Designing a minibinder for a DUF4158 protein

The starting design is an 82-residue minibinder of four helices, set against a DUF4158 domain-containing protein from Bacillaceae. Its second and third helices cover a mixed polar and hydrophobic surface, while the first and fourth meet the end of the target chain. All structures and binding effects here come from computation, not experiment.

Target sequence: MKRNWNKEELMEFLTLLPNDIDLAMKNKTDVNCLGFAVLFKYFQYKAAFQNQKQDIPSVVLTYIAKQLRLSPDLFHPYSWGGKDKTYTRHRQQIRSIFRFRTLTKQDNERLKQWLNKQSILHMIQTI

Starting binder: MTLEEFVEKLDIDKVLKELKERKDQVNKLNPKNPDDLEIIFQFNGWLVATYRARNELKKAKSKKERKKILRKYVKEVKEIFK

A model of the two together, with the target as the first chain:
């Protein structure tokens, strides 16, 4: 299991995209949101799930949690087996997602202009 | 416009809908490019904040509680975009 992640590897392989946010945010709790995101990004990276919870390096937890605006400590109570079937359900969901996922093509780069023009954001920044 | 005036007019479901309509463009960005990564972090931060505010509003029991949630949301978005 890969234990050492440099900044460029974190950026390239573990940066959540908005579609990933939508999937994680289907979870009702922050604990399950973070747990899902960690499993999802690892599976995206190596097409396998971790055998044990402690196999996840703290730098990976911190990088993913930051993107969700959560404390990485929320991963501690994430259920990894026992009577709670959350881990099993999340793995099944993730496997299903990657069986049906299609590639997207890079197109337009005008999104920064759109963000700057959003009236809600502009008004929030000027308050 | 004051914070209280803005909070009164703020429609979190409309914000979430508009963010979801733009996510395909953000999904195409390259996190190895620093300018793209900044956009990804700002957009995702805004998206997460909006989801959480919407979920908190579903549980709110009073107009006073709803305003508190939205004031917190505005502050959070300001921090995301500096």
């Amino acid at each position: 299991m890969k234990r050492n992640w440099n900044k460029e590897e974190l950026m390239e392989f573990l940066t959540l995209l908005p579609n990933d946010i939508d999937l994680a945010m289907k979870n009702k709790t922050d604990v399950n949101c973070l747990g899902f995101a960690v499993l999802f990004k690892y599976f995206q990276y190596k097409a396998a799930f971790q055998n044990q919870k402690q196999d996840i390096p703290s730098v990976v937890l911190t990088y993913i949690a930051k993107q969700l605006r959560l404390s990485p400590d929320l991963f501690h109570p994430y259920s990894w087996g026992g009577k709670d079937k959350t881990y099993t359900r999340h793995r099944q969901q993730i496997r299903s997602i990657f069986r049906f996922r299609t590639l997207t093509k890079q197109d337009n780069e005008r999104l920064k202009q759109w963000l700057n023009k959003q009236s809600i954001l502009h008004m929030i920044q000027t308050i | 416009m004051t914070l209280e005036e803005f909070v009164e007019k703020l429609d979190i479901d409309k914000v979430l809908k508009e963010l979801k309509e733009r996510k395909d463009q953000v999904n195409k960005l390259n996190p190895k490019n620093p300018d793209d990564l900044e956009i990804i972090f700002q957009f995702n931060g805004w998206l997460v904040a909006t989801y959480r505010a919407r979920n908190e509003l579903k549980k709110a029991k009073s107009k006073k509680e709803r305003k508190k949630i939205l004031r917190k949301y505005v502050k959070e978005v300001k921090e995301i975009f500096k």

Each variant is built from, and compared with, the best design so far, called the parent. Replacements are always in the binder.

1. What does N27Y do, given that the asparagine touches target P18 and hydrogen-bonds to the side chain and backbone of target N19? It brings a predicted loss. The variant cannot be placed reliably on the target, perhaps because a large ring does not fit this close polar contact.

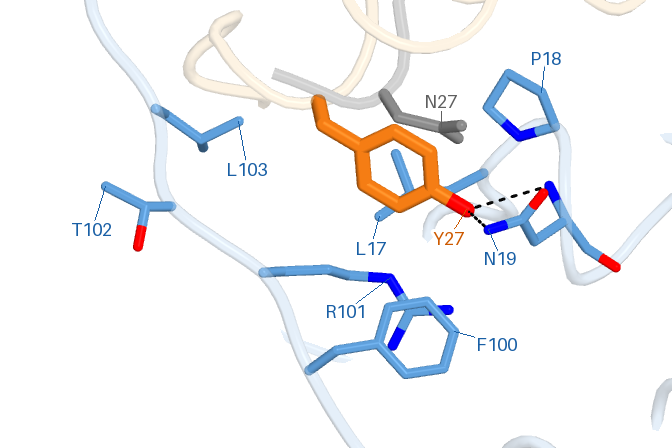
N27Y near target P18 and N19, with the old side chain gray, the new one orange and target residues blue. Throughout, dashed lines are the polar contacts of just the one model drawn; some don't hold up in repeat predictions, and the text doesn't count them.

2. How does V48I fare, where the valine in helix 3 rests against target I21 and L68? The result is a predicted gain, and this variant becomes the parent. Isoleucine meets the same two residues, and its extra carbon probably fills the hydrophobic space better, although binder R52 loses its salt bridge to target D30.

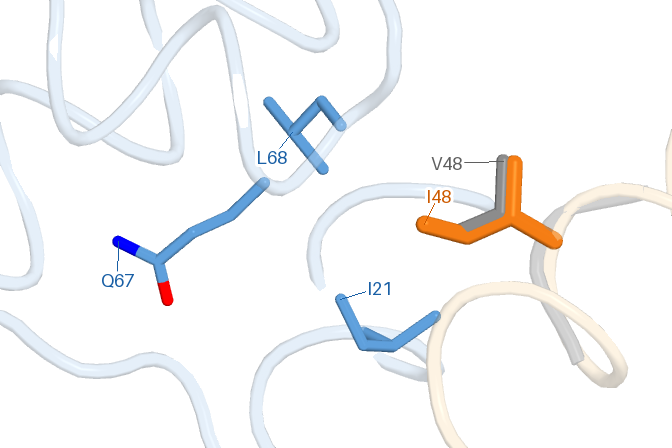
V48I beside target I21, Q67 and L68.

3. What follows from K20E, D36T and K78R, when K20 grazes target D22, D36 grazes target N108, and K78 contacts target I124, Q125 and I127? A loss is predicted. T36 hydrogen-bonds to target N108 and R78 to the backbone of target I124 and I127, but E20 puts a negative charge near target D22. That repulsion may outweigh the added bonds.

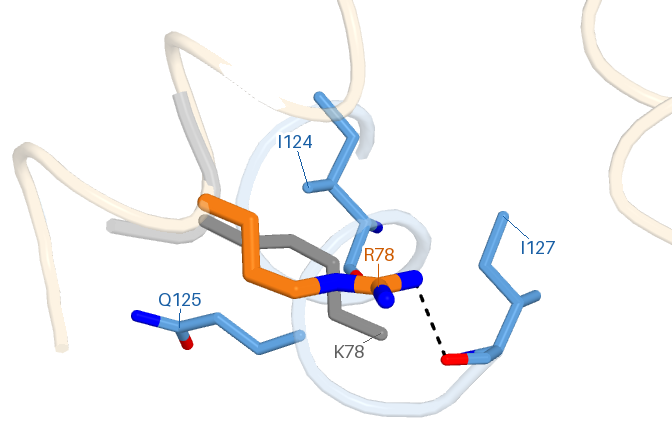
K78R with target I124, Q125 and I127.

4. What happens when F43Q replaces a ring lying against target P18 and W114? Predicted binding is about the same, and the parent stays. Glutamine keeps only the W114 contact, suggesting that the ring is not essential here.

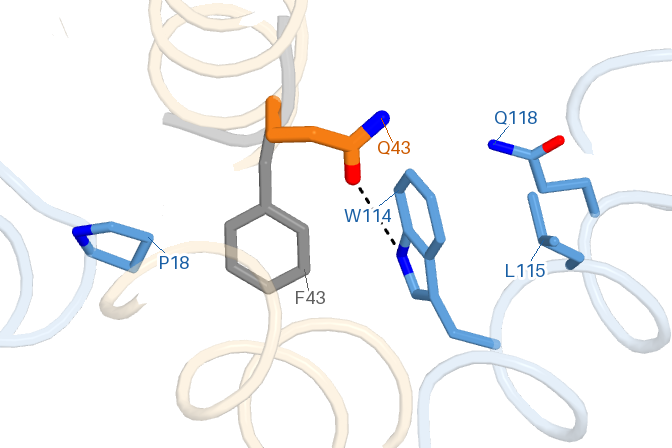
F43Q near target P18 and W114.

5. How about K20N, Q25S and N44W, where K20 brushes target D22, Q25 touches target L111, and N44 meets target I21 and hydrogen-bonds to the backbone of target L16? The predicted loss is large, and no dependable complex emerges. Tryptophan could crowd the site and break the backbone bond, but its effect cannot be separated from the others.

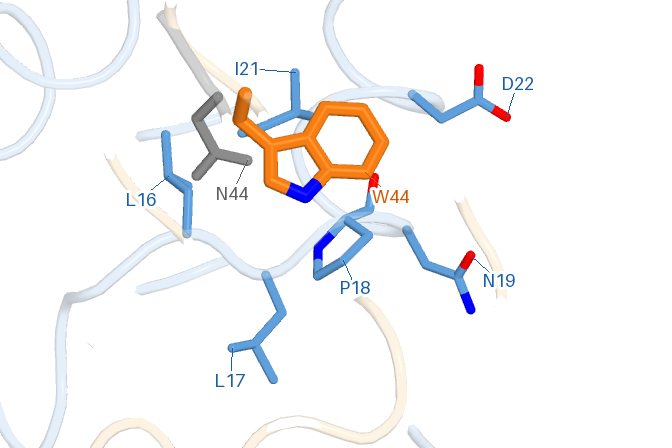
N44W among target L16, P18 and I21.

6. What comes of D35F, Y51W and K78H, given that D35 has no lasting partner, Y51 touches target M25 and hydrogen-bonds to target D22, and K78 meets the target's last residues? Together they cause a large predicted loss. The binder's placement becomes uncertain; lost hydrogen bonds or added bulk may contribute, but no single cause stands out.

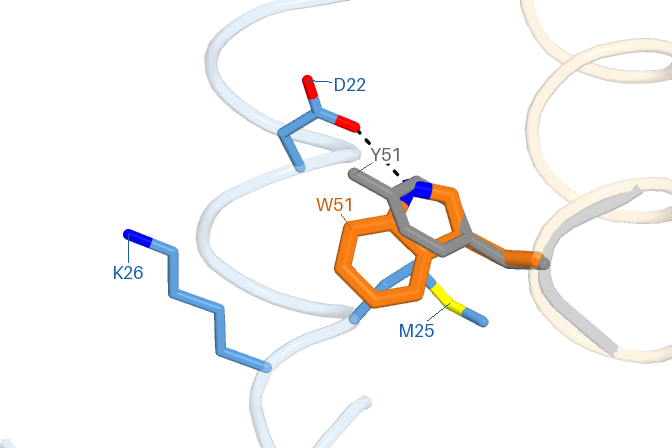
Y51W beside target D22, M25 and K26.

7. What does I48G do to the contact with target I21 and L68? It produces a large predicted loss, with no convincing bound arrangement. Glycine probably leaves a hydrophobic gap and may also loosen helix 3.

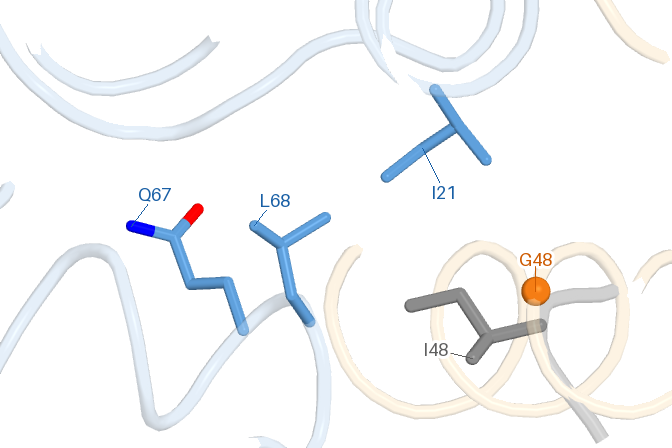
I48G near target I21, Q67 and L68.

8. How do Q25L, N27D and L47Y fare, where Q25 meets target L111, N27 hydrogen-bonds to target N19, and L47 lies against target P18 and I21? A large loss is predicted, and the modelled complex is too uncertain to read. A new charge at 27 or a hydroxyl at 47 could be costly to bury.

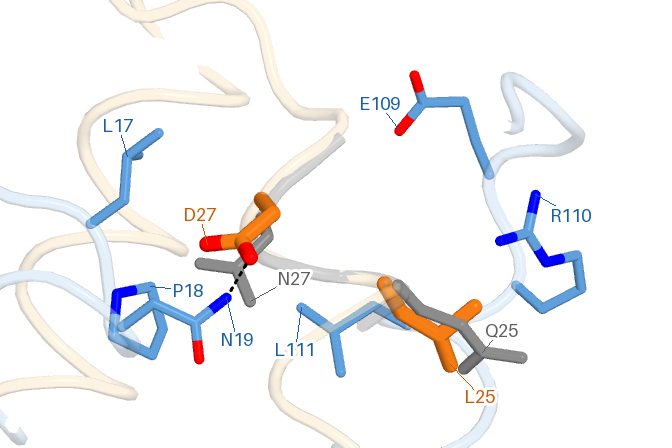
N27D and Q25L with target P18, N19 and L111.

9. What does Q25L do alone, replacing the glutamine beside target L111? It gives a predicted loss, though a smaller one than the triple replacement. Leucine makes no lasting target contact, which may explain the cost. The further damage in variant 8 presumably involves N27D, L47Y or both.

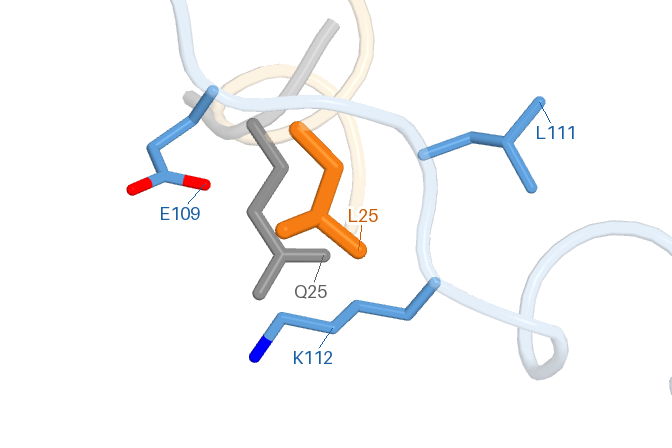
Q25L near target E109, L111 and K112.

10. What about Q25I, L37I and Y51L, whose original residues meet target L111, target M11 and T15, and target D22 and M25, respectively? This set shows a predicted loss. Target L111, M11 and M25 stay in contact, but I37 no longer reaches target T15, and L51 cannot hydrogen-bond to target D22. Those changes may add up.

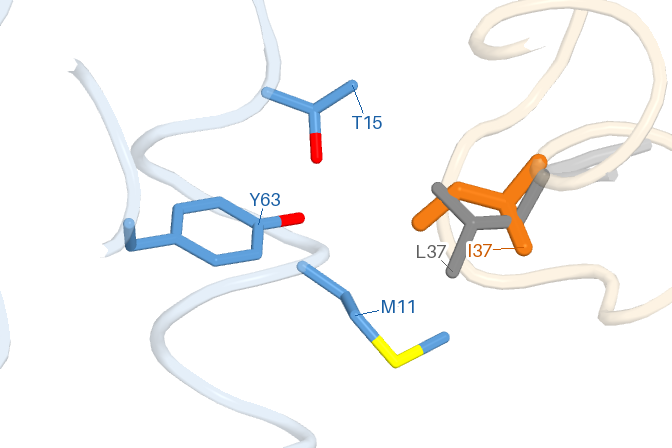
L37I with target M11, T15 and Y63.

11. How does the binder take F6I, K20H and Q25F, when F6 lies against target M123, I124 and I127, K20 skims target D22, and Q25 touches target L111? The prediction is essentially unchanged, so the parent is retained. Each new side chain keeps its predecessor's partners, which may be why the set is tolerated.

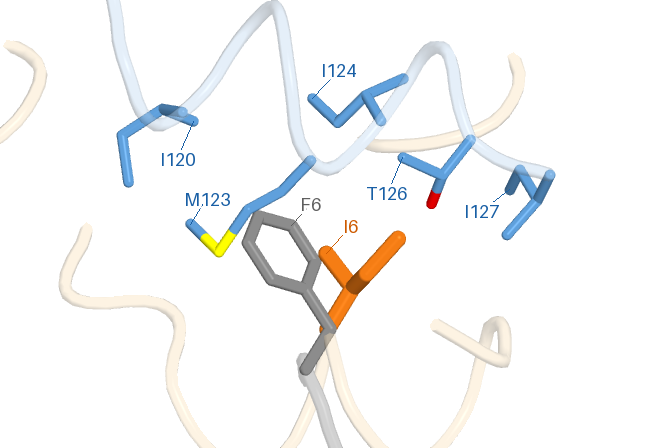
F6I beside target M123, I124 and I127.

12. What happens with I48W, at the isoleucine that meets target I21 and L68? A large predicted loss follows, and the binder finds no reliable position. Tryptophan is probably too bulky: alongside glycine and valine, it points to a space that suits a medium-sized hydrophobic side chain.

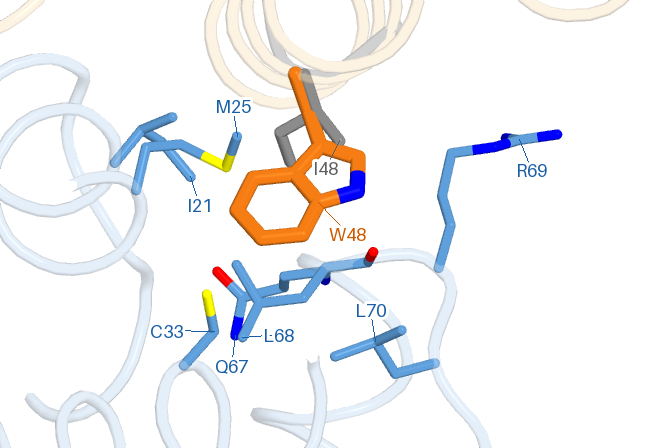
I48W among target I21, M25, C33 and L68.

13. What do N27S, L47F and N55R bring, where N27 touches target P18 and bonds to target N19, L47 meets target P18 and I21, and N55 has no regular partner? They bring a predicted gain, and all three pass into the new parent. S27 preserves the hydrogen bonds to target N19, F47 also reaches target D22, and R55 forms a salt bridge with target D30. Elsewhere, binder R52 regains its bridge to target D30, binder K20 pairs with target D22, and binder D24 hydrogen-bonds to target N19. Better charge pairing plausibly helps, but the credit belongs to the set.

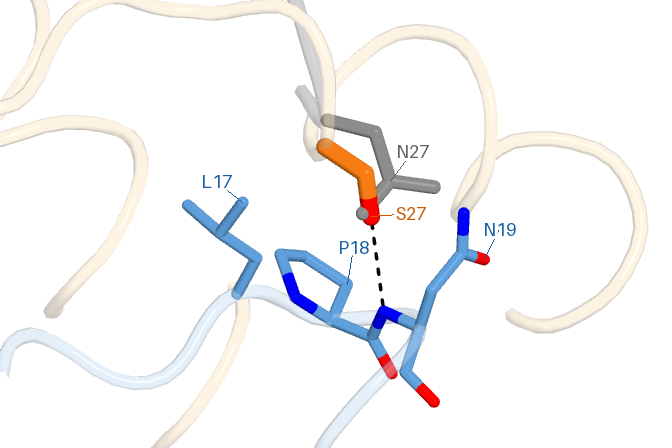
N27S beside target L17, P18 and N19.

14. What results from D13K, A49P and F81G, when only F81 has steady partners, target L115 and L121? The outcome is a predicted loss. G81 gives up both and merely brushes target Q125, while K13 and P49 remain unengaged. Lost hydrophobic contact, a proline straining helix 3, or both could be responsible.

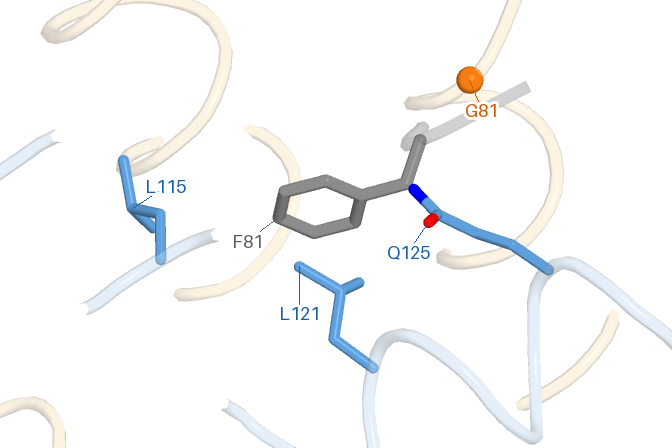
F81G with target L115, L121 and Q125.

15. How do E18N, K28T and Y51V compare, given that E18 grazes target W114 and Q118, K28 lies along target T104 to Q106, and Y51 meets target D22 and M25? There is no clear predicted gain or loss, and the parent stays. N18 still grazes target W114, and V51 keeps target M25 but lacks the hydrogen bond to target D22. Binder K20 also loses its salt bridge. Bonds from T28 to the backbone of target T104 and Q106 may compensate.

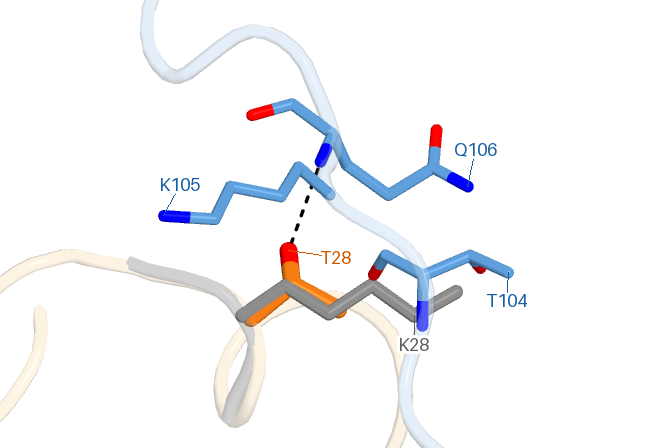
K28T along target T104, K105 and Q106.

16. What does K20F do, where the parent's lysine forms a salt bridge with target D22? It leads to a predicted loss. Phenylalanine touches that aspartate without pairing its charge, and binder R52 and R55 both lose their bridges to target D30. Since variant 15 tolerates losing the K20 bridge, the wider disruption may matter more.

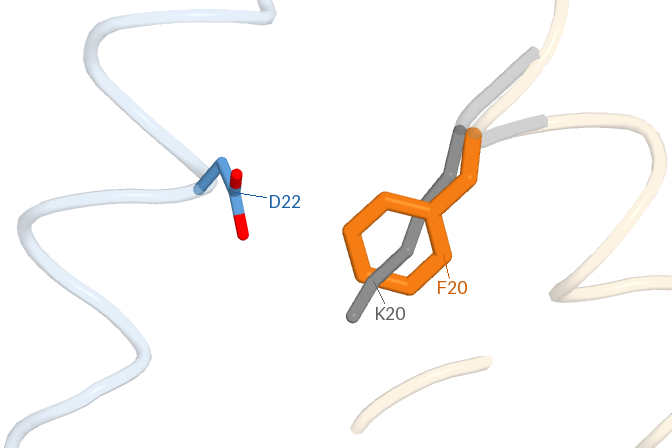
K20F beside target D22.

17. What follows from F6Y, R22L and I80V, where F6 meets target I120, M123, I124 and I127, R22 meets target L111 and W114, and I80 meets target R69? A gain is predicted, and the set is kept. Y6 loses touch with target I120, L22 retains only target W114, and V80 just skims target R69. These reduced contacts do not explain the gain.

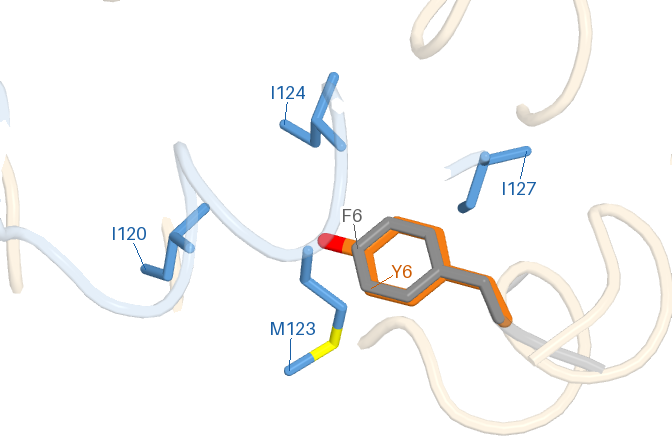
F6Y with target I120, M123, I124 and I127.

Variant 17 is the best design overall, with a large predicted gain over the start and a confidently modelled interface. It carries F6Y, R22L, N27S, L47F, V48I, N55R and I80V.

Final binder: MTLEEYVEKLDIDKVLKELKELKDQVSKLNPKNPDDLEIIFQFNGWFIATYRARRELKKAKSKKERKKILRKYVKEVKEVFK

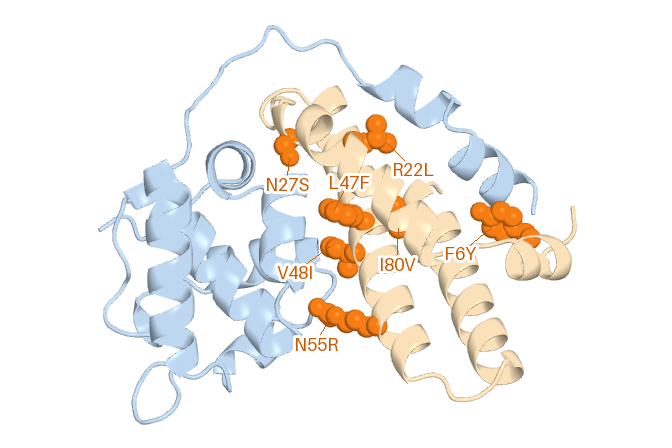
The final complex, with the target pale blue, the binder pale orange and side chains that differ from the start as orange spheres.

The predictions favor a binder whose third helix fits closely against the hydrophobic surface around target P18, I21 and L68. The clearest preference is at binder position 48, where isoleucine does better than valine and far better than glycine or tryptophan. Beside it, the best design has an aromatic F47 and keeps N44 bonded to the target backbone. Binder Y6 and F81 cover a second hydrophobic patch near the end of the target chain.

Around these contacts, the predictions favor a small hydrogen-bonding residue at binder position 27 facing target N19, lysine at 20 facing target D22, and arginines at 52 and 55 facing target D30, though much of this evidence comes from combined replacements. They argue against tyrosine at 27, leucine at 25 and phenylalanine at 20. Less directly, they also discourage a negative charge near target D22, tryptophan at binder position 44, proline within helix 3 and removal of the F81 side chain.